Biochemist: The target is the major strawberry allergen Fra a 1-E: MGVYTYENEFTSDIPAPKLFKAFVLDADNLIPKIAPQAVKCAEILEGDGGPGTIKKITFGEGSHYGYVKHKIHSIDKVNHTYSYSLIEGDALSENIEKIDYETKLVSAPHGGTIIKTTSKYHTKGDVEIKEEHVKAGKEKAAHLFKLIEGYLKDHPSEYN

The starting minibinder is: SNSAASLFGIEFWFALFLMMIVKTRSKLTDEEREEFNRIMDEFEYYEELWFEAVENGDDYGELDERLEELEEELFELFNVPKDMLSMPRPR

In silico complex, binder last:
Amino acid sequence: MGVYTYENEFTSDIPAPKLFKAFVLDADNLIPKIAPQAVKCAEILEGDGGPGTIKKITFGEGSHYGYVKHKIHSIDKVNHTYSYSLIEGDALSENIEKIDYETKLVSAPHGGTIIKTTSKYHTKGDVEIKEEHVKAGKEKAAHLFKLIEGYLKDHPSEYN
Amino acid sequence: SNSAASLFGIEFWFALFLMMIVKTRSKLTDEEREEFNRIMDEFEYYEELWFEAVENGDDYGELDERLEELEEELFELFNVPKDMLSMPRPR
């Protein structure tokens, strides 16, 4: 049993308030719209969307995964931080109990945003996570971010 | 007021990828894990080349074909979801 901590940092020329509105405050509507093959829908099972909320995310048709549940811990619209946990779903194996996430958006001095993320994997046993898979996962995350960033650049009037 | 909480922070998708790897490997023998790692290493190598080719405006058709072969191999041998492997490569 252990805790594995991973940190990532991304940069964007999109201002932090816009990114926060799109990716934190409205992601439930945005992501199923731009990537329906990945996410079919999101629904609030408990709470009002703020701290303590439990959400169920249903993956797209044809996915080998069915769903996950998130529990929201904090959302700070002033400092552009949020945190939540993946607490249930097919993606959690016999080896992973939960994953905690934290994200902070920091405005860059000349415009744009620095996105700092931290994830903590709470493991249930002897789990080997290889450096090359961590590297590959970080690259996939960066490319997924560029896809979503591209949407916002193509729709400059949204989320202002 | 807004519905709060991002479903799709970048780390969520990073986590889905890593959890797919962990889940797949947890059910394998040591010998099977070595073969899985070998094929995943090859997939990741060609995927990196694919991203470079797209960024540079180079032809990536042969890389697409190789990646599809590796995706099929991983699915057939280890039941790795093809949609998780290909997600960051929109067409």
């Amino acid at each position: 049993m252990g805790v594995y901590t991973y940190e990532n940092e991304f940069t964007s020329d999109i201002p932090a308030p816009k990114l926060f509105k799109a990716f934190v405050l409205d992601a439930d509507n945005l992501i199923p719209k731009i990537a329906p093959q990945a996410v079919k829908c999101a629904e609030i099972l408990e709470g009002d969307g703020g701290p303590g909320t439990i959400k169920k995310i249903t993956f797209g048709e044809g996915s080998h995964y069915g769903y996950v549940k998130h529990k929201i811990h904090s959302i700070d619209k002033v400092n552009h931080t949020y945190s939540y946990s993946l607490i249930e779903g097919d993606a959690l194996s016999e080896n992973i109990e939960k994953i905690d996430y934290e994200t902070k958006l920091v405005s860059a001095p000349h415009g744009g945003t620095i996105i700092k993320t931290t994830s903590k994997y709470h493991t249930k046993g002897d789990v080997e996570i290889k450096e090359e898979h961590v590297k590959a996962g970080k690259e996939k995350a960066a490319h997924l971010f560029k896809l979503i960033e591209g949407y916002l650049k193509d729709h400059p009037s949204e989320y202002n | 007021s807004n519905s709060a909480a991002s479903l799709f922070g970048i780390e969520f998708w990073f986590a889905l990828f890593l959890m797919m790897i962990v889940k797949t490997r947890s059910k394998l023998t040591d010998e099977e894990r070595e073969e899985f790692n070998r094929i995943m290493d090859e997939f990741e190598y060609y995927e990196e080349l694919w991203f470079e080719a797209v960024e540079n405006g180079d032809d990536y058709g042969e890389l697409d074909e190789r990646l599809e072969e590796l995706e099929e191999e991983l699915f057939e041998l280890f039941n790795v979801p093809k949609d998780m492997l290909s997600m960051p490569r929109p067409r």

Structural biologist: Every structure and every effect on binding here is a computed prediction, not a measurement.

Biochemist: After N79K, how well does the binder bind?

Structural biologist: Far less well, the prediction says, so the start remains the reference. The binder's loop residue N79 has no stable contact with the target, and the lysine variant cannot be placed reliably. The contacts don't explain the drop.

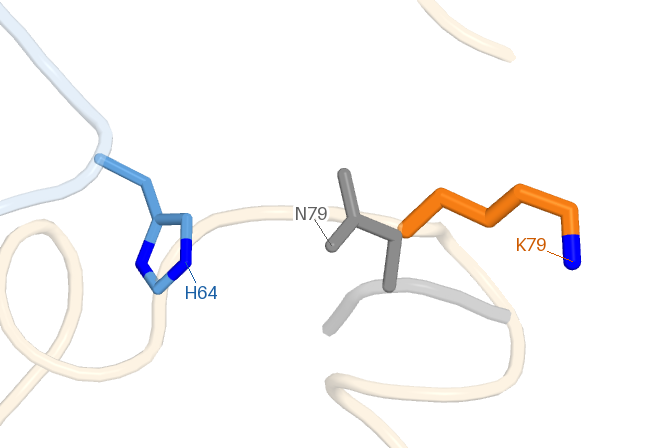
N79K laid onto the earlier pose near target H64, with the old side chain gray, the new one orange and the target residue blue. The close-ups each come from a single predicted structure, whose polar contacts are dashed; the text follows the consensus of the predictions, so the two can differ.

Biochemist: How would binding shift with F12L?

Structural biologist: It is predicted to strengthen, making this candidate the reference. In the binder's first helix, F12 rests against target F59, V68 and L86; leucine keeps F59 and V68. A smaller, more flexible hydrophobic side chain may fit this patch more comfortably.

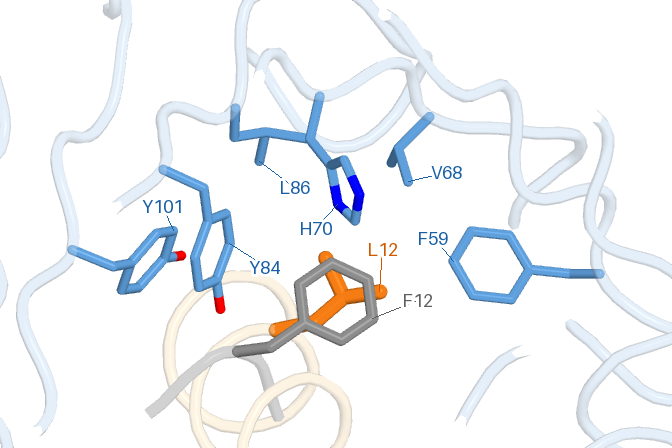
F12L among target F59, V68 and L86.

Biochemist: Is E44Y a gain or a loss?

Structural biologist: A large predicted gain, and it carries forward. In the binder's second helix, E44 meets only target A136. Tyrosine also reaches target E132 and H133, hydrogen-bonding to the histidine. It plausibly helps by covering more of the target's helix while removing a negative charge near E132.

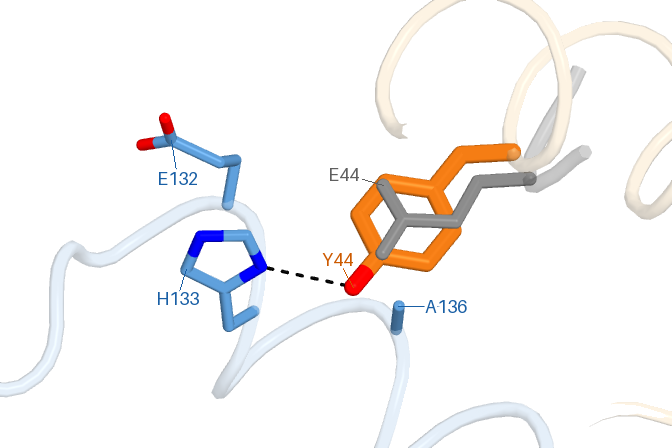
E44Y beside target E132, H133 and A136.

Biochemist: How does F8Y+N37E compare with the reference?

Structural biologist: It is predicted to outperform the reference and takes its place. In the first helix, binder F8 touches target Y84; tyrosine adds A27, I31, I57 and H70, plus a hydrogen bond to D28. In the second, binder N37 grazes target H133, whereas glutamate hydrogen-bonds to it and lies against K130. Both new side chains find polar partners, but neither edit can be credited alone.

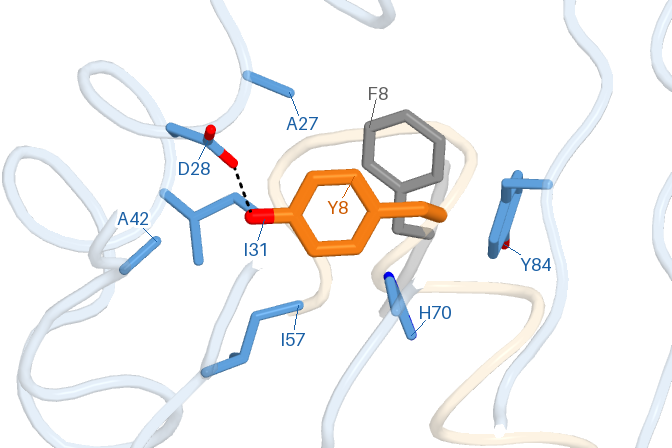
F8Y among target A27, D28, I31, I57, H70 and Y84.

Biochemist: What affinity change is expected for F43E+E48I?

Structural biologist: A large computed decrease, so both second-helix edits are dropped. Binder F43 only skims target K140, and glutamate forms a salt bridge there. Replacing binder E48 with isoleucine removes a like-charge encounter with target E139, but also a salt bridge to K135. That lost bridge may matter, though the effects are entangled.

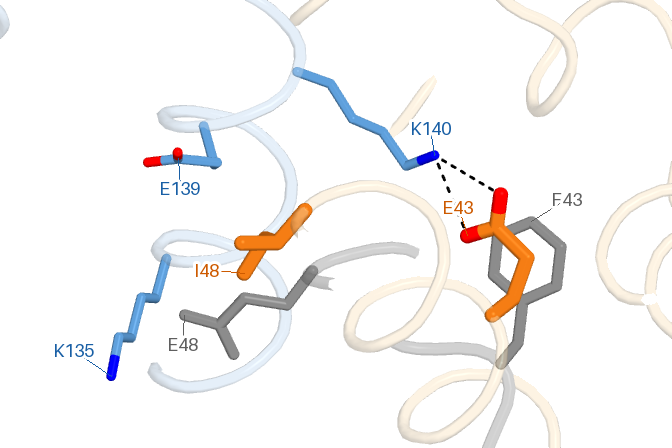
F43E+E48I near target K135, E139 and K140.

Biochemist: Would F17I+M19Y make binding worse or better?

Structural biologist: Far worse, as modelled, and the reference stands. In the first helix, binder F17 lies against target G137 and K140, while isoleucine retains only K140. Binder M19 contacts target I96 and Y121; tyrosine instead meets Y65, A91, L92 and S93. Losing a flat ring over the glycine could hurt, as could replacing flexible methionine with a bulky aromatic.

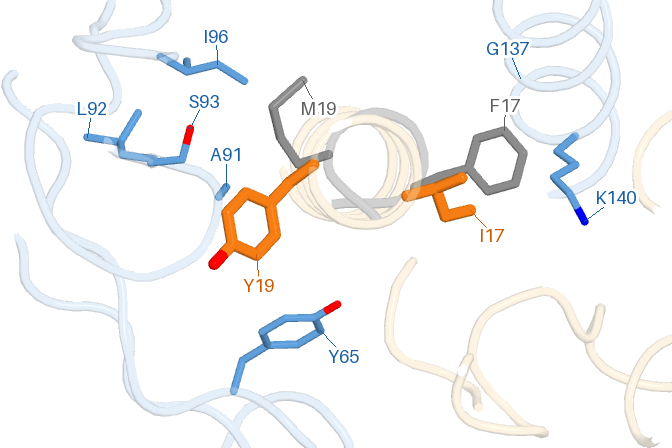
F17I+M19Y with target Y65, A91, I96, G137 and K140.

Biochemist: How well does it bind after F51Q?

Structural biologist: Less well, by prediction, so F51 stays. This second-helix ring spans target E139, K140 and H143, whereas glutamine makes no lasting contact. Even charged residues offer nonpolar surface, which the ring probably covers better.

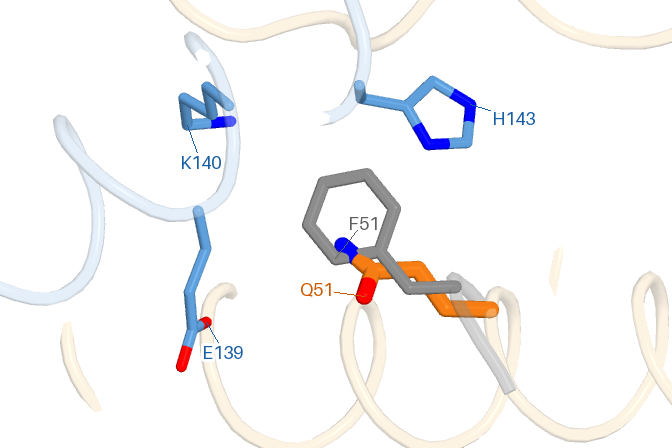
F51Q beside target E139, K140 and H143.

Biochemist: Which way would binding move with E37M+M40I?

Structural biologist: It is expected to weaken greatly, so neither second-helix edit is kept. Methionine at binder position 37 still touches target H133, but lacks glutamate's hydrogen bond to it and contact with K130. Binder M40 also touches H133, while isoleucine loses hold. Binder Y44 loses its hydrogen bond too, suggesting that the whole arrangement around this histidine is disturbed.

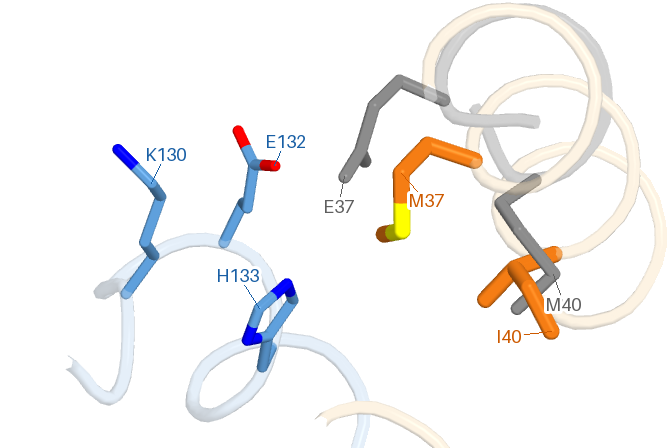
E37M+M40I near target K130, E132 and H133.

Biochemist: Does L7I count as a gain or a loss?

Structural biologist: A predicted wash, so L7 remains. Early in the first helix, it nestles against target F23, I115 and F145. Isoleucine keeps the F145 contact and the backbone hydrogen bond with F23, which seems to suffice.

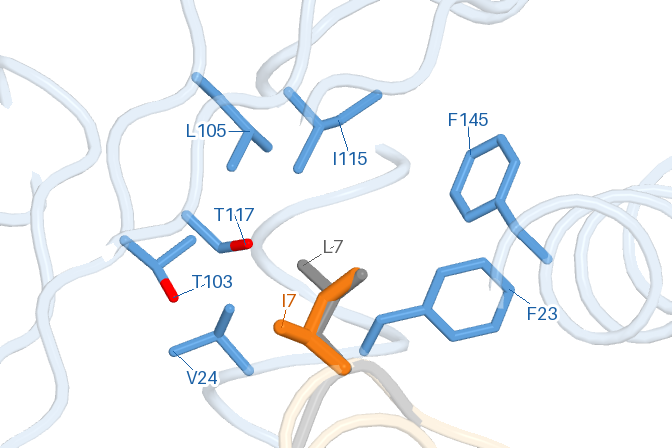
L7I among target F23, I115 and F145.

Biochemist: How does Y8F+V22E fare against the reference?

Structural biologist: It underperforms in the prediction and is set aside. Without its hydroxyl, binder residue 8 loses the hydrogen bond to target D28, and contacts with I31 and Y84 also go. Farther along the first helix, V22E trades hydrophobic contact with target V127 and I129 for a hydrogen bond to N95. Either change could be responsible.

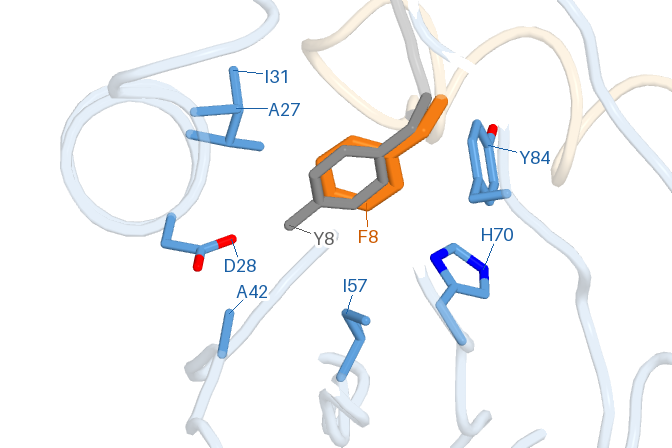
Y8F with target D28, I31, I57 and Y84.

Biochemist: What change in affinity is expected from F43L?

Structural biologist: None to speak of is predicted, and the reference holds. In the second helix, binder F43 hardly reaches target K140, and leucine has no consistent contact. The ring looks dispensable, so the earlier F43E+E48I drop more likely reflects the added charge or the edit at 48.

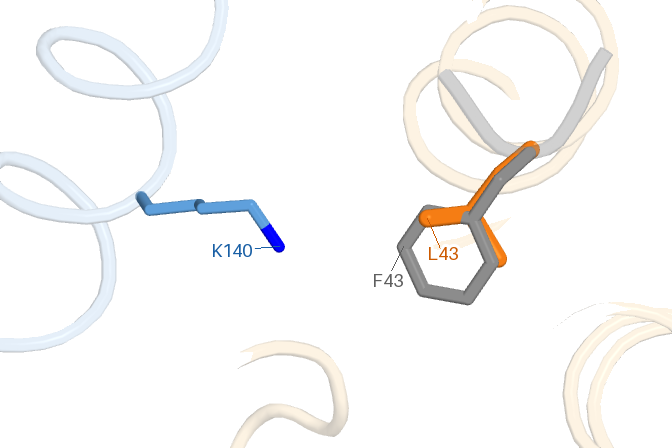
F43L near target K140.

Biochemist: Would L7M be better or worse for binding?

Structural biologist: Neither, as computed, so leucine stays. Methionine keeps target I115 and F145 and adds F10, while giving up the packing and backbone bond with F23. This pocket appears to accept several aliphatic shapes.

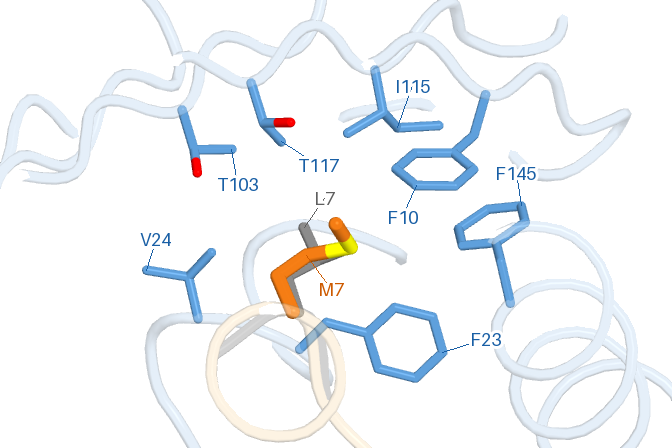
L7M among target F10, F23, I115 and F145.

Biochemist: With A4V, how well does it bind?

Structural biologist: About as well as before, by prediction, so the edit isn't retained. Alanine and valine in the binder's opening loop both touch target L144; the extra bulk finds no new partner.

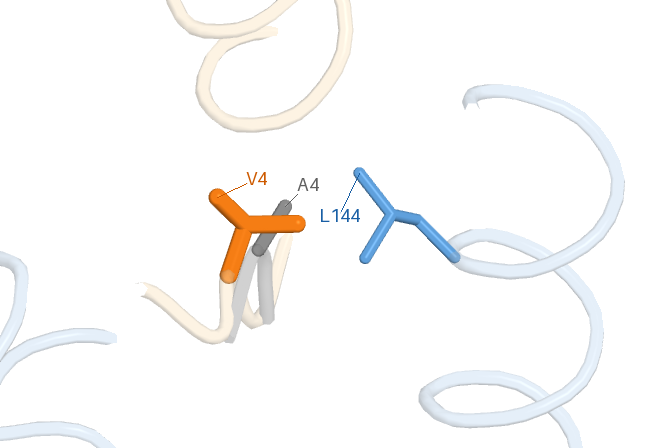
A4V beside target L144.

Biochemist: How would binding respond to L12G+M19I?

Structural biologist: It is predicted to weaken, leaving the reference unchanged. Glycine gives up binder L12's contacts with target F59 and V68, only brushing Y84 and Y101, and may loosen the first helix. At binder position 19, isoleucine keeps target I96 but exchanges Y121 for A91 and I99. The space left by leucine is a plausible cause, though this candidate doesn't isolate it.

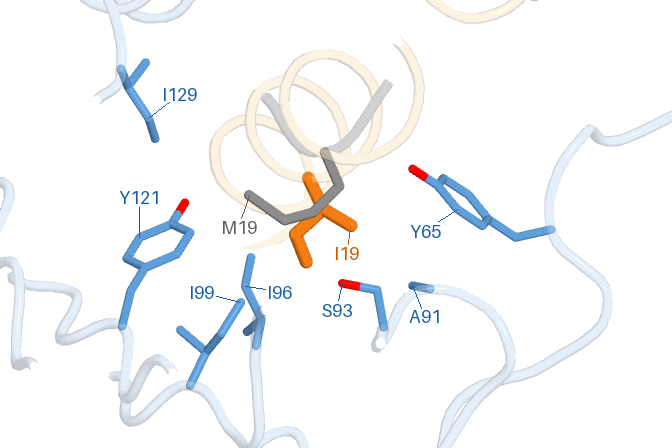
M19I among target A91, I96, I99 and Y121.

Biochemist: Is A5V a loss or a gain?

Structural biologist: Seemingly neither, in the model, so A5 stays. This binder loop residue touches target I31 and I34, while valine meets I148 instead, apparently an even trade of hydrophobic contacts.

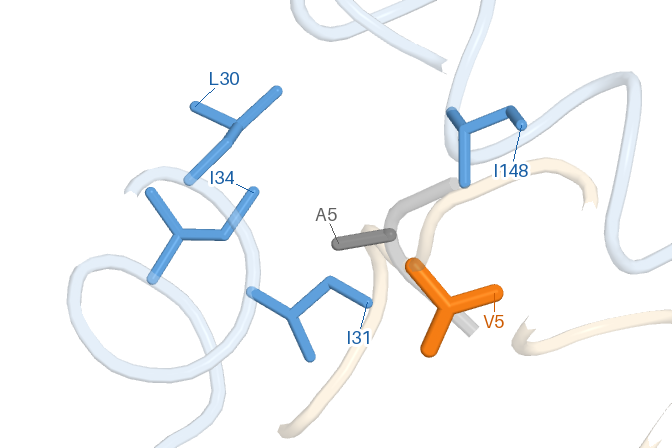
A5V near target I31, I34 and I148.

Biochemist: Where does P88L stand against the reference?

Structural biologist: Below it in predicted binding, so proline remains. In the binder's tail, P88 lies against target L144 and L147, with a backbone hydrogen bond to H143. Leucine keeps L144 and adds K140 but loses the rest, and binder W50 and F51 lose contacts too. Proline's rigidity may hold this region in place.

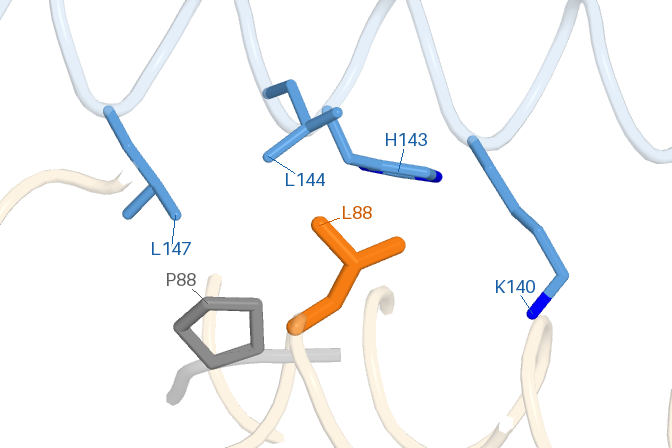
P88L with target K140, H143, L144 and L147.

Biochemist: What is the expected effect of M87E on affinity?

Structural biologist: Essentially none is computed, and M87 is retained. This tail residue touches target K140, H143 and L144. Glutamate keeps L144 and makes a backbone hydrogen bond to K140, while neighbouring binder P88 shifts its contacts. The gains and losses seem to balance.

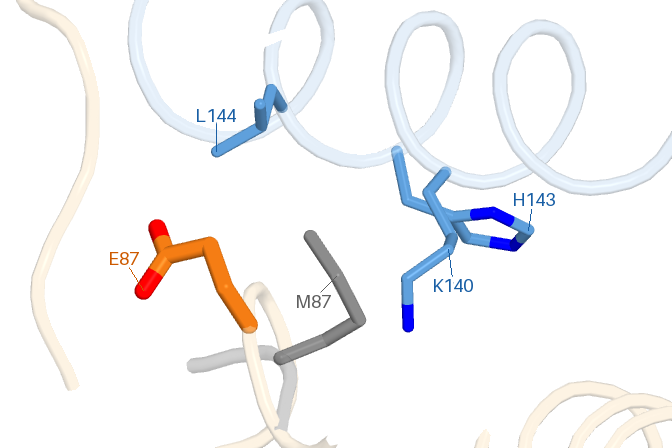
M87E beside target K140, H143 and L144.

Biochemist: Which candidate ranks best overall?

Structural biologist: The one carrying F8Y+F12L+N37E+E44Y, predicted to bind far better than the start: SNSAASLYGIELWFALFLMMIVKTRSKLTDEEREEFERIMDEFYYYEELWFEAVENGDDYGELDERLEELEEELFELFNVPKDMLSMPRPR

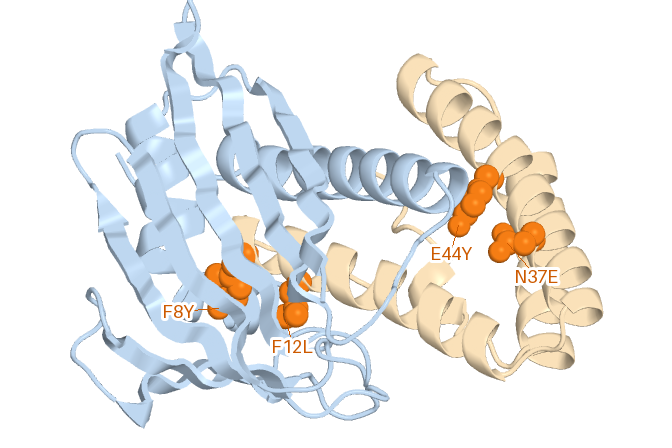
The final complex, with the target pale blue, the binder pale orange and side chains that differ from the start as orange spheres.

Biochemist: What does this target want from a binder?

Structural biologist: The predictions favor a largely hydrophobic first helix, with leucine rather than phenylalanine at binder position 12 against target F59 and V68. They favor aromatics on the second helix, with Y44 hydrogen-bonding to target H133 and F51 covering E139, K140 and H143, and they favor proline at 88 in the binder's tail.

Paired edits give less certain support to binder Y8 bonding with target D28, binder E37 and M40 around target H133, and binder E48 pairing with target K135. The same caution applies to the binder's hydrophobic F17, M19 and V22.

Binder positions 4, 5, 7 and 43 tolerate the hydrophobic swaps tried, and 87 accepts glutamate, all without predicted benefit. The predictions argue against glutamine at 51, leucine at 88 and combinations that strip hydrophobic packing or break the bonds to target H133. They also disfavor lysine at binder position 79, a reminder that a residue with no stable target contact is not necessarily free to change.